# Designing a minibinder against a Cohnella LytTr domain

The site on this target, a LytTr DNA-binding domain-containing protein from Cohnella, mixes hydrophobic side chains with polar backbone groups and charged residues. A binder has to cover the greasy parts while compensating the polar groups for any water it displaces.

Target sequence: MQLPLLNSEGVIRWVDGQDILYLQTDGSGDVTLFAYDETYKAISTVKELFRLLEPAGFVRVDRGTVVNPSRIDSFDPLLNVARIRTSESIILISVPERMLGILKLFGTGGE

Starting binder, a helical design of 92 residues: KKKKKKKKKKKKKKKKFEKAKELLKKMQKLQIEINDLIRDLPESGSSSKEIEELREIQEELQEEFQEVAEDFTQDDLKDLLKVIIKFMKKNQ

A model of the two together, with the target as the first chain:
């Protein structure tokens, strides 16, 4: 599915939801969506974006964070983090212990 | 004189907003058509030429949108996106 998002230059682009690795609110309440090699801003809330992305397999791991399990690189059960690879770094997403099992299930393809 | 100029500027901005909205709706419908063609592709690839032509039209629409929305504020963009997201929800 396609989402209308703002890129770093403030230009609206139609972005494929499958290209999004995760999205997260900041301290101001703004929502940033992270792709492999760029970021986008949304005007919508985390709740509304999750509603649109949930059918594509996205999981809301806390109030401000929604992840794409198919894009998780690996997990660290000792630290309760999911690792997500971007073009420049590996991002660590803190997840509740109960959500690690769910994310592993979805991330392995649920087959 | 000052009131008349402000009223004229507001009316021109509304026209730009409606144009931007219609452009985004056209781009979404065209993207849906492109996606449908990709899904229905036989192995031949003759329809890939049609997809390429539609993608060129999509790029032209994107450029036109950028010109229309060049002077939009962040609040204008927020209002526009709210309308489009509501349209996306109702499009099902």
């Amino acid at each position: 599915m396609q989402l209308p998002l703002l890129n770093s230059e403030g230009v609206i682009r139609w972005v494929d939801g499958q290209d999004i690795l995760y999205l997260q609110t900041d301290g101001s309440g703004d929502v940033t969506l992270f792709a492999y090699d760029e970021t986008y801003k949304a005007i919508s809330t985390v709740k509304e974006l999750f509603r649109l992305l949930e059918p594509a397999g996205f999981v809301r791991v806390d109030r401000g964070t929604v992840v794409n399990p198919s894009r998780i690189d690996s997990f660290d059960p000792l630290l309760n983090v999911a690792r997500i690879r971007t073009s420049e770094s590996i991002i660590l997403i803190s997840v509740p212990e109960r959500m690690l099992g769910i994310l592993k299930l979805f991330g392995t393809g649920g087959e | 004189k000052k009131k008349k100029k402000k009223k004229k500027k507001k009316k021109k901005k509304k026209k730009k907003f409606e144009k931007a909205k219609e452009l985004l709706k056209k781009m979404q419908k065209l993207q849906i058509e492109i996606n449908d063609l990709i899904r229905d592709l036989p192995e031949s690839g003759s329809s890939s030429k049609e997809i390429e032509e539609l993608r060129e039209i999509q790029e032209e629409l994107q450029e036109e949108f950028q010109e229309v929305a060049e002077d939009f504020t962040q609040d204008d963009l927020k209002d526009l996106l709210k309308v489009i997201i509501k349209f996306m929800k109702k499009n099902q």

All structures and binding outcomes here come from computational prediction, and none has been measured. Each variant is made from, and compared with, the best design so far, called the incumbent. Mutations are always in the binder, and target residues are marked as such.

Variant 1. L77F+L81E+I84K is predicted to diminish binding. In the starting design, these helix 3 positions cover hydrophobic target residues: L77 meets I12, L81 meets P4, L6, I12 and I43, and I84 meets W14. Burying charges here is plausibly costly, but the variant has no reliable binding geometry to inspect.

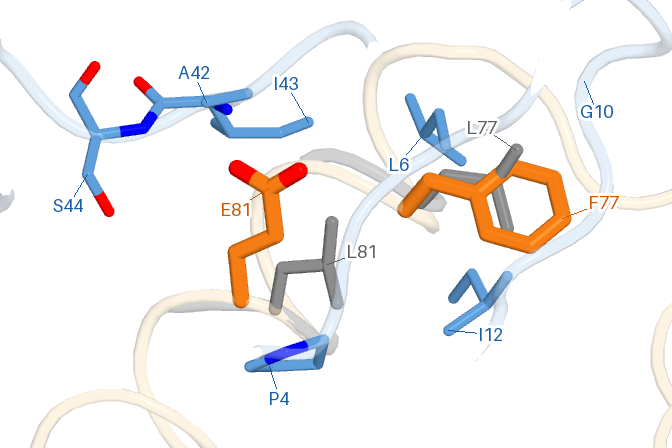
L81E and L77F are overlaid on the earlier pose near target P4, L6, I12 and I43, with old side chains gray, new ones orange and target residues blue. Only one of the repeated predictions is pictured each time, with dashes for its possible hydrogen bonds; only those that persist from model to model count as bonds in the text.

Variant 2. Q62Y+F65H+L77F leaves predicted affinity about the same. Originally, Q62 in helix 2 hydrogen-bonds to the backbone of target I12, while F65 and L77 rest against that residue. The placement of the new rings is uncertain, and the starting design remains the incumbent.

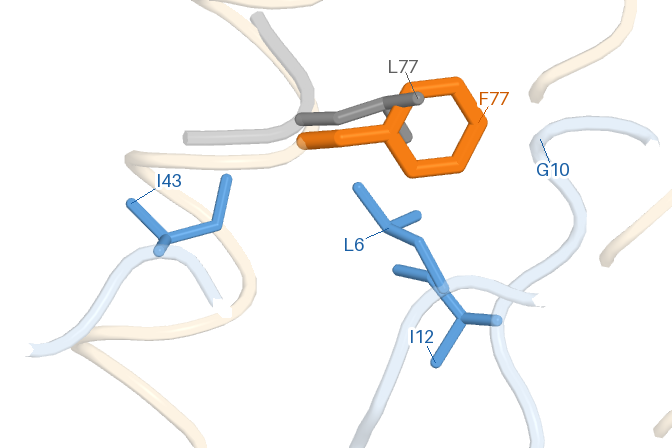
L77F is overlaid on the earlier pose beside target L6 and I12.

Variant 3. K78R+L81Q is predicted to boost binding. R78 keeps the lysine's contact with target I43 and adds a salt bridge to target D30. Where leucine offered only packing, Q81 hydrogen-bonds to the backbone of target P4, K41 and I43 and lies against target L6 and A42. An amide both donates and accepts hydrogen bonds, which probably suits this backbone-lined spot. Either mutation may drive the gain, and both are carried forward.

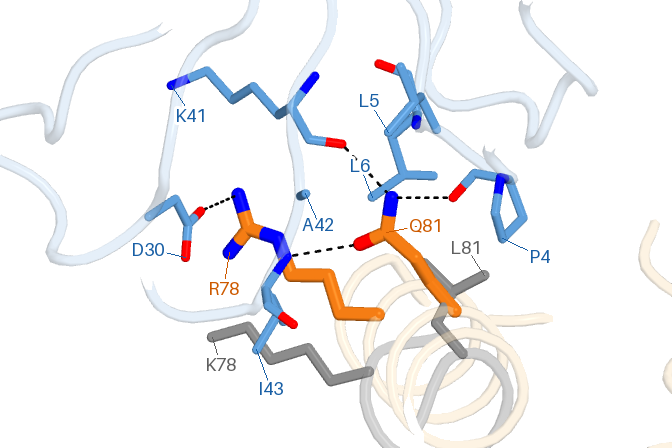
L81Q and K78R appear with target P4, D30, K41 and I43.

Variant 4. Q28M+I84M+I85L+M88D is expected to be a much weaker binder. The original residues together cover target L3, P4 and W14, and the variant cannot be placed with confidence. Aspartate on this nonpolar patch is a likely culprit, though it is not tested alone.

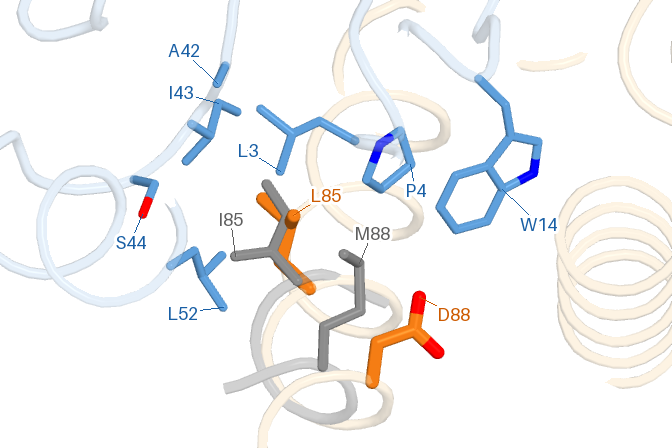
M88D and I85L are overlaid on the earlier pose near target P4 and W14.

Variant 5. With Q28V+Q31N+K82V+M88W, predicted affinity decreases sharply. In the incumbent, Q28 and Q31 of helix 1 reach target W14 and Q2, respectively, while K82 only grazes target I43. Shorter side chains may lose reach, and tryptophan may crowd the space M88 fills, but the modelled complex is too uncertain to tell.

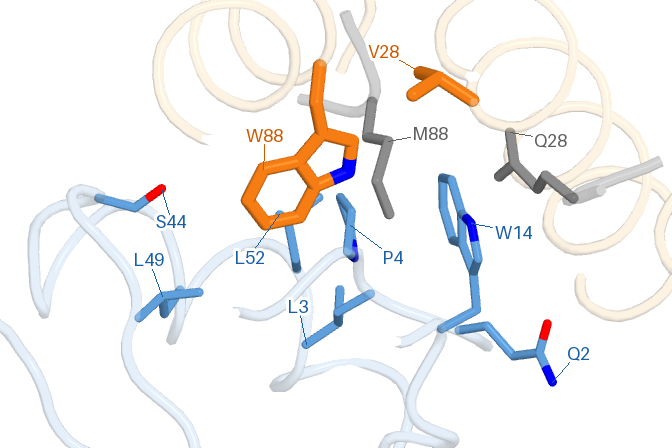
M88W and Q28V appear with target Q2, P4 and W14.

Variant 6. L77S+I85K+M88A is predicted to be severely damaging. These helix 3 mutations replace hydrophobic side chains that cover target L3, P4, L6, I12 and W14 with small or charged ones. No dependable complex emerges, so lost packing is only the likely explanation.

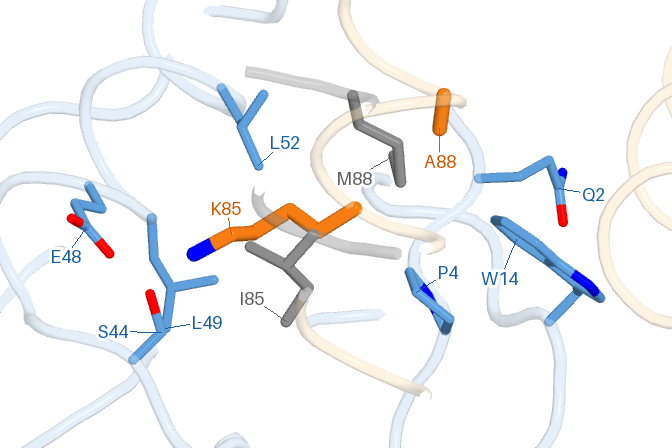
I85K and M88A are overlaid on the earlier pose near target P4, W14 and L52.

Variant 7. M27L+Q28I+M88L is expected to reduce affinity greatly. All three original residues touch target W14, and the new contacts are unresolved. Since every replacement is hydrophobic, shape may be the issue: branched side chains may fit around the indole ring less easily than flexible ones.

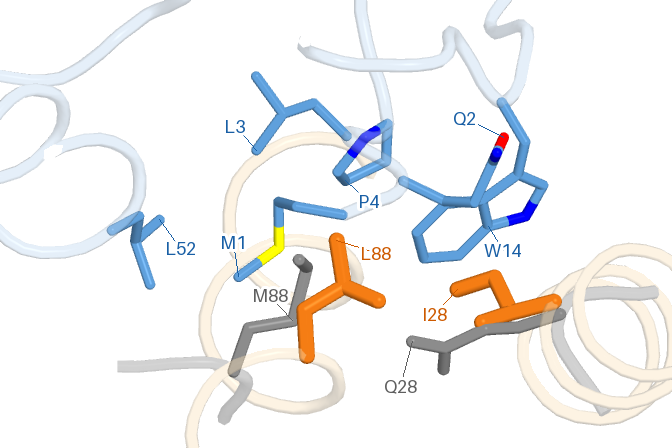
M88L and Q28I are overlaid on the earlier pose around target P4 and W14.

Variant 8. Predicted affinity falls steeply with N35Y+L77K+Q81H+K89R. N35 has no consistent partner to lose, but L77 covers target L6 and I12, Q81 bonds to the target backbone, and K89 pairs with target E48. The variant's geometry is unreliable, although a charge at 77 or a rigid ring at 81 could each disrupt the interface.

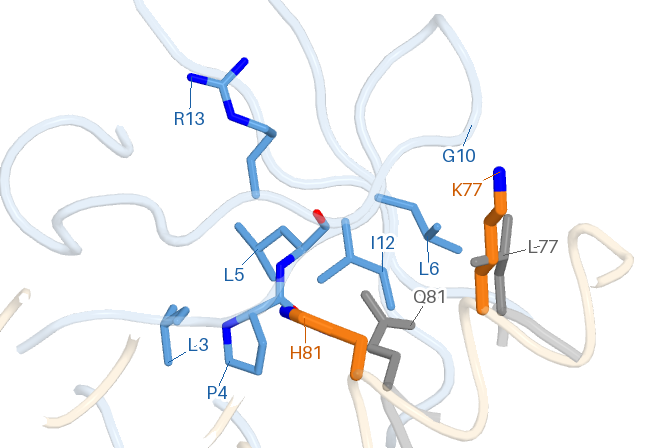
Q81H and L77K are overlaid on the earlier pose near target P4, L6 and I12.

Variant 9. F65W+R78Y+Q81M+I84P is predicted to diminish binding drastically. No trustworthy pose results, but chemistry suggests reasons. Tyrosine cannot keep the salt bridge to target D30, methionine cannot reproduce the hydrogen bonds of Q81, and proline tends to distort helices. W65 also adds bulk beside target I12.

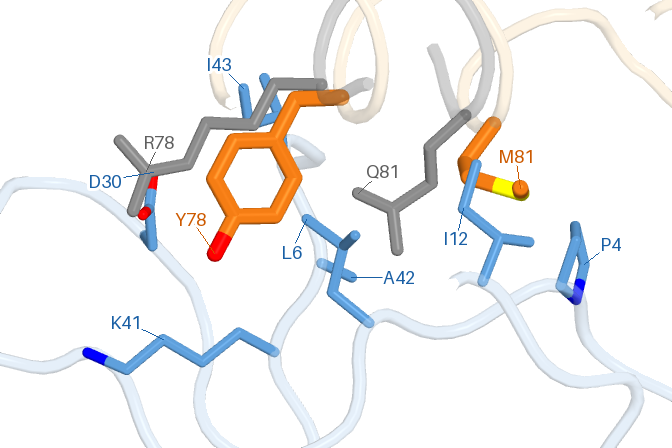
Q81M and R78Y are overlaid on the earlier pose near target D30, K41 and I43.

Variant 10. N35Y+R78V is expected to be a far weaker binder. Valine lacks the length and charge with which R78 reaches target D30. That loss is a reasonable explanation, but with the variant's position in doubt, harm from Y35 cannot be excluded.

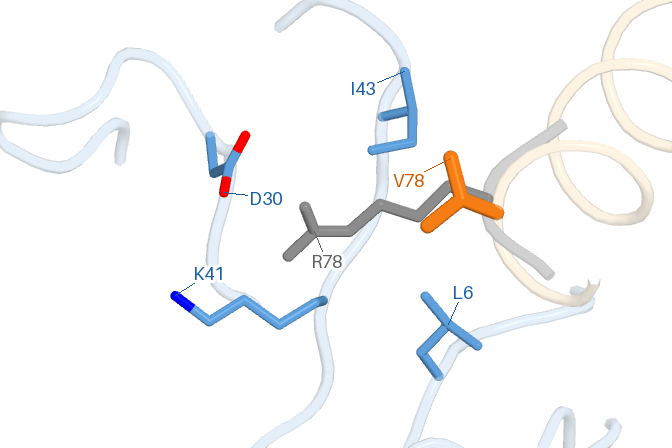
R78V appears with target D30 and I43.

Variant 11. L77M is expected to enhance affinity greatly. Leucine touches target L6 and I12, whereas methionine here touches only I12. Elsewhere, Q66 gains a hydrogen bond to target R13 and Q81 gains contact with target I12. The flexible side chain may let the helices settle better, though these modest changes do not fully explain so large an effect. This variant becomes the incumbent.

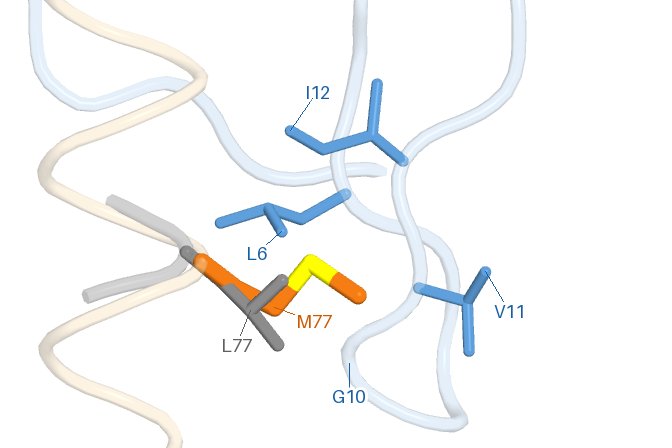
L77M appears with target L6 and I12.

Variant 12. Q28F+Q31H+N35E+K89L is predicted to be advantageous. F28 keeps contact with target W14, H31 touches it as well as target Q2, and the previously idle position 35 hydrogen-bonds to the backbone of target M1. L89 gives up a salt bridge to target E48 but lies against target E48, R51 and L52, while K86 takes over the bridge. Rings around the indole and broader packing may outweigh the hydrogen bonds that L24 and Q62 lose. All four mutations are kept, with individual credit unknown.

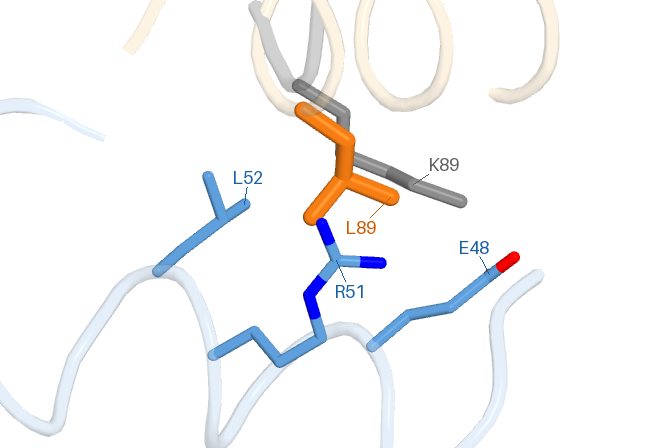
K89L appears with target E48, R51 and L52.

Variant 13. With M27Q+Q62Y+L80I, predicted affinity increases. Q27 retains packing against target W14 and adds a hydrogen bond to it. Y62, replacing a glutamine that hardly reaches the target, hydrogen-bonds to the backbone of target I12 and leans on target W14. These additions seem to outweigh the looser contact of I80 with target I12, and all three mutations enter the incumbent.

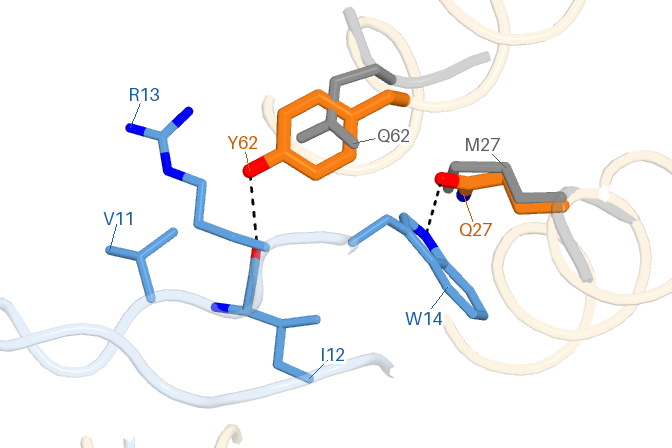
Q62Y and M27Q appear with target I12 and W14.

Variant 14. D71K+Q74T is predicted to be tolerated, without a gain. Neither loop position 71 nor helix 3 position 74 engages the target consistently, before or after, which probably explains the indifference. The incumbent stands.

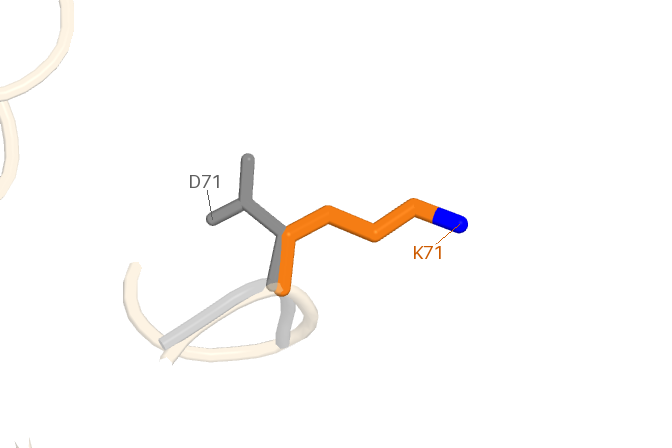
D71K is shown with no target residue near enough to draw.

Variant 15. I84V makes little difference to predicted affinity. The shorter valine nearly loses contact with target P4, while I80 gains contact with target I12, perhaps in compensation. The mutation is not kept.

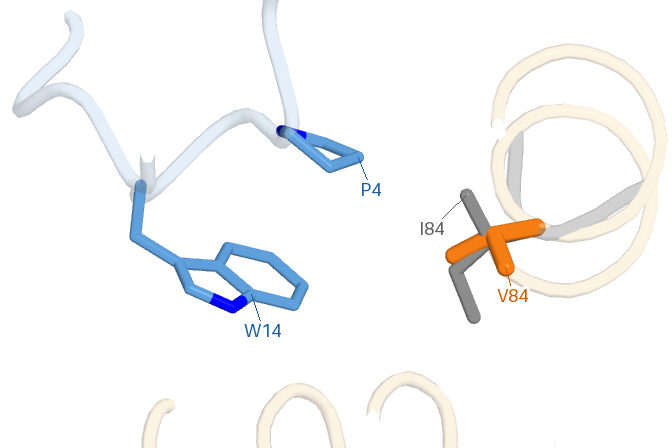
I84V appears with target P4 and W14.

Variant 16. L24K+Y62M is expected to reduce affinity. Like leucine, K24 touches target I12 and W14, but M62 loses both the hydrogen bond and the packing of tyrosine. F65 also leaves target I12, and Q81 loses its bond to target K41. New packing by I80 and I85 apparently cannot make up for this. The contacts point toward Y62M, although the charge at 24 may contribute, and neither mutation is kept.

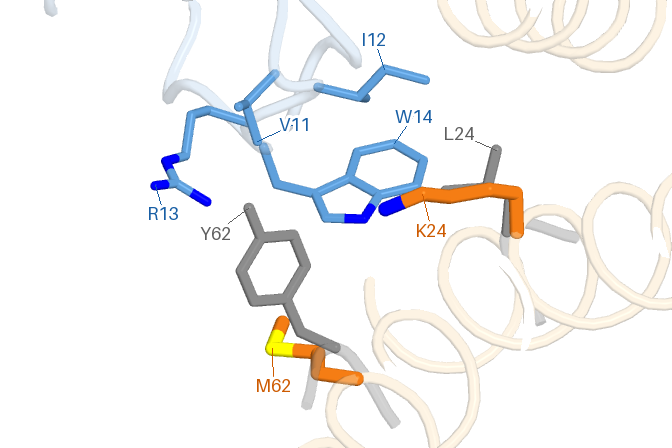
L24K and Y62M appear with target I12 and W14.

Variant 17. Q66I+I84V+I85L+L89Q is expected to bind about as well as the incumbent, which stays. Position 66 remains marginal. V84 withdraws from target P4 as position 85 shifts onto it from target S44, and Q89 keeps contact with target E48 but not R51 or L52. These exchanges may roughly cancel.

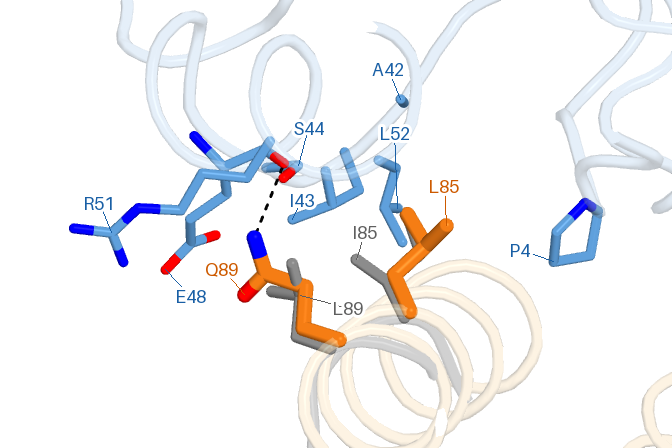
I85L and L89Q appear with target P4, S44, E48 and L52.

The best design overall is variant 13, which carries M27Q+Q28F+Q31H+N35E+Q62Y+L77M+K78R+L80I+L81Q+K89L. It is expected to be a far stronger binder than the start, and its interface is modelled with confidence.

Final sequence: KKKKKKKKKKKKKKKKFEKAKELLKKQFKLHIEIEDLIRDLPESGSSSKEIEELREIQEELYEEFQEVAEDFTQDDMRDIQKVIIKFMLKNQ

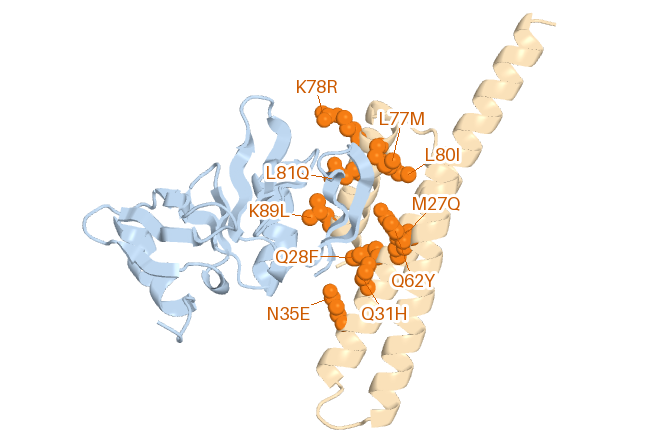
The final complex shows the target in pale blue and the binder in pale orange, with side chains that differ from the start as orange spheres.

For this target, the predictions favor flexible hydrophobic packing combined with well-placed polar groups. On helix 3, the clearest preference is methionine at 77, the only gain traced to a single mutation, which covers target L6 and I12 in the final model. Beside it, the favored designs use arginine at 78 for target D30, glutamine at 81 for the target backbone, and methionine at 88 for target P4, W14 and L52.

On helices 1 and 2, the predictions favor surrounding target W14 with L24, the amide of Q27 and rings at 28, 31 and 62, with Y62 and E35 also bonding to the target backbone. Positions 71 and 74 appear permissive, and 84 accepts valine.

The predictions argue against putting charges on the hydrophobic patch, removing the ring at 62, or replacing R78, Q81 or M88. Every variant that replaces one of those last three has much lower predicted affinity, even with a hydrophobic substitute, although each also carries other mutations.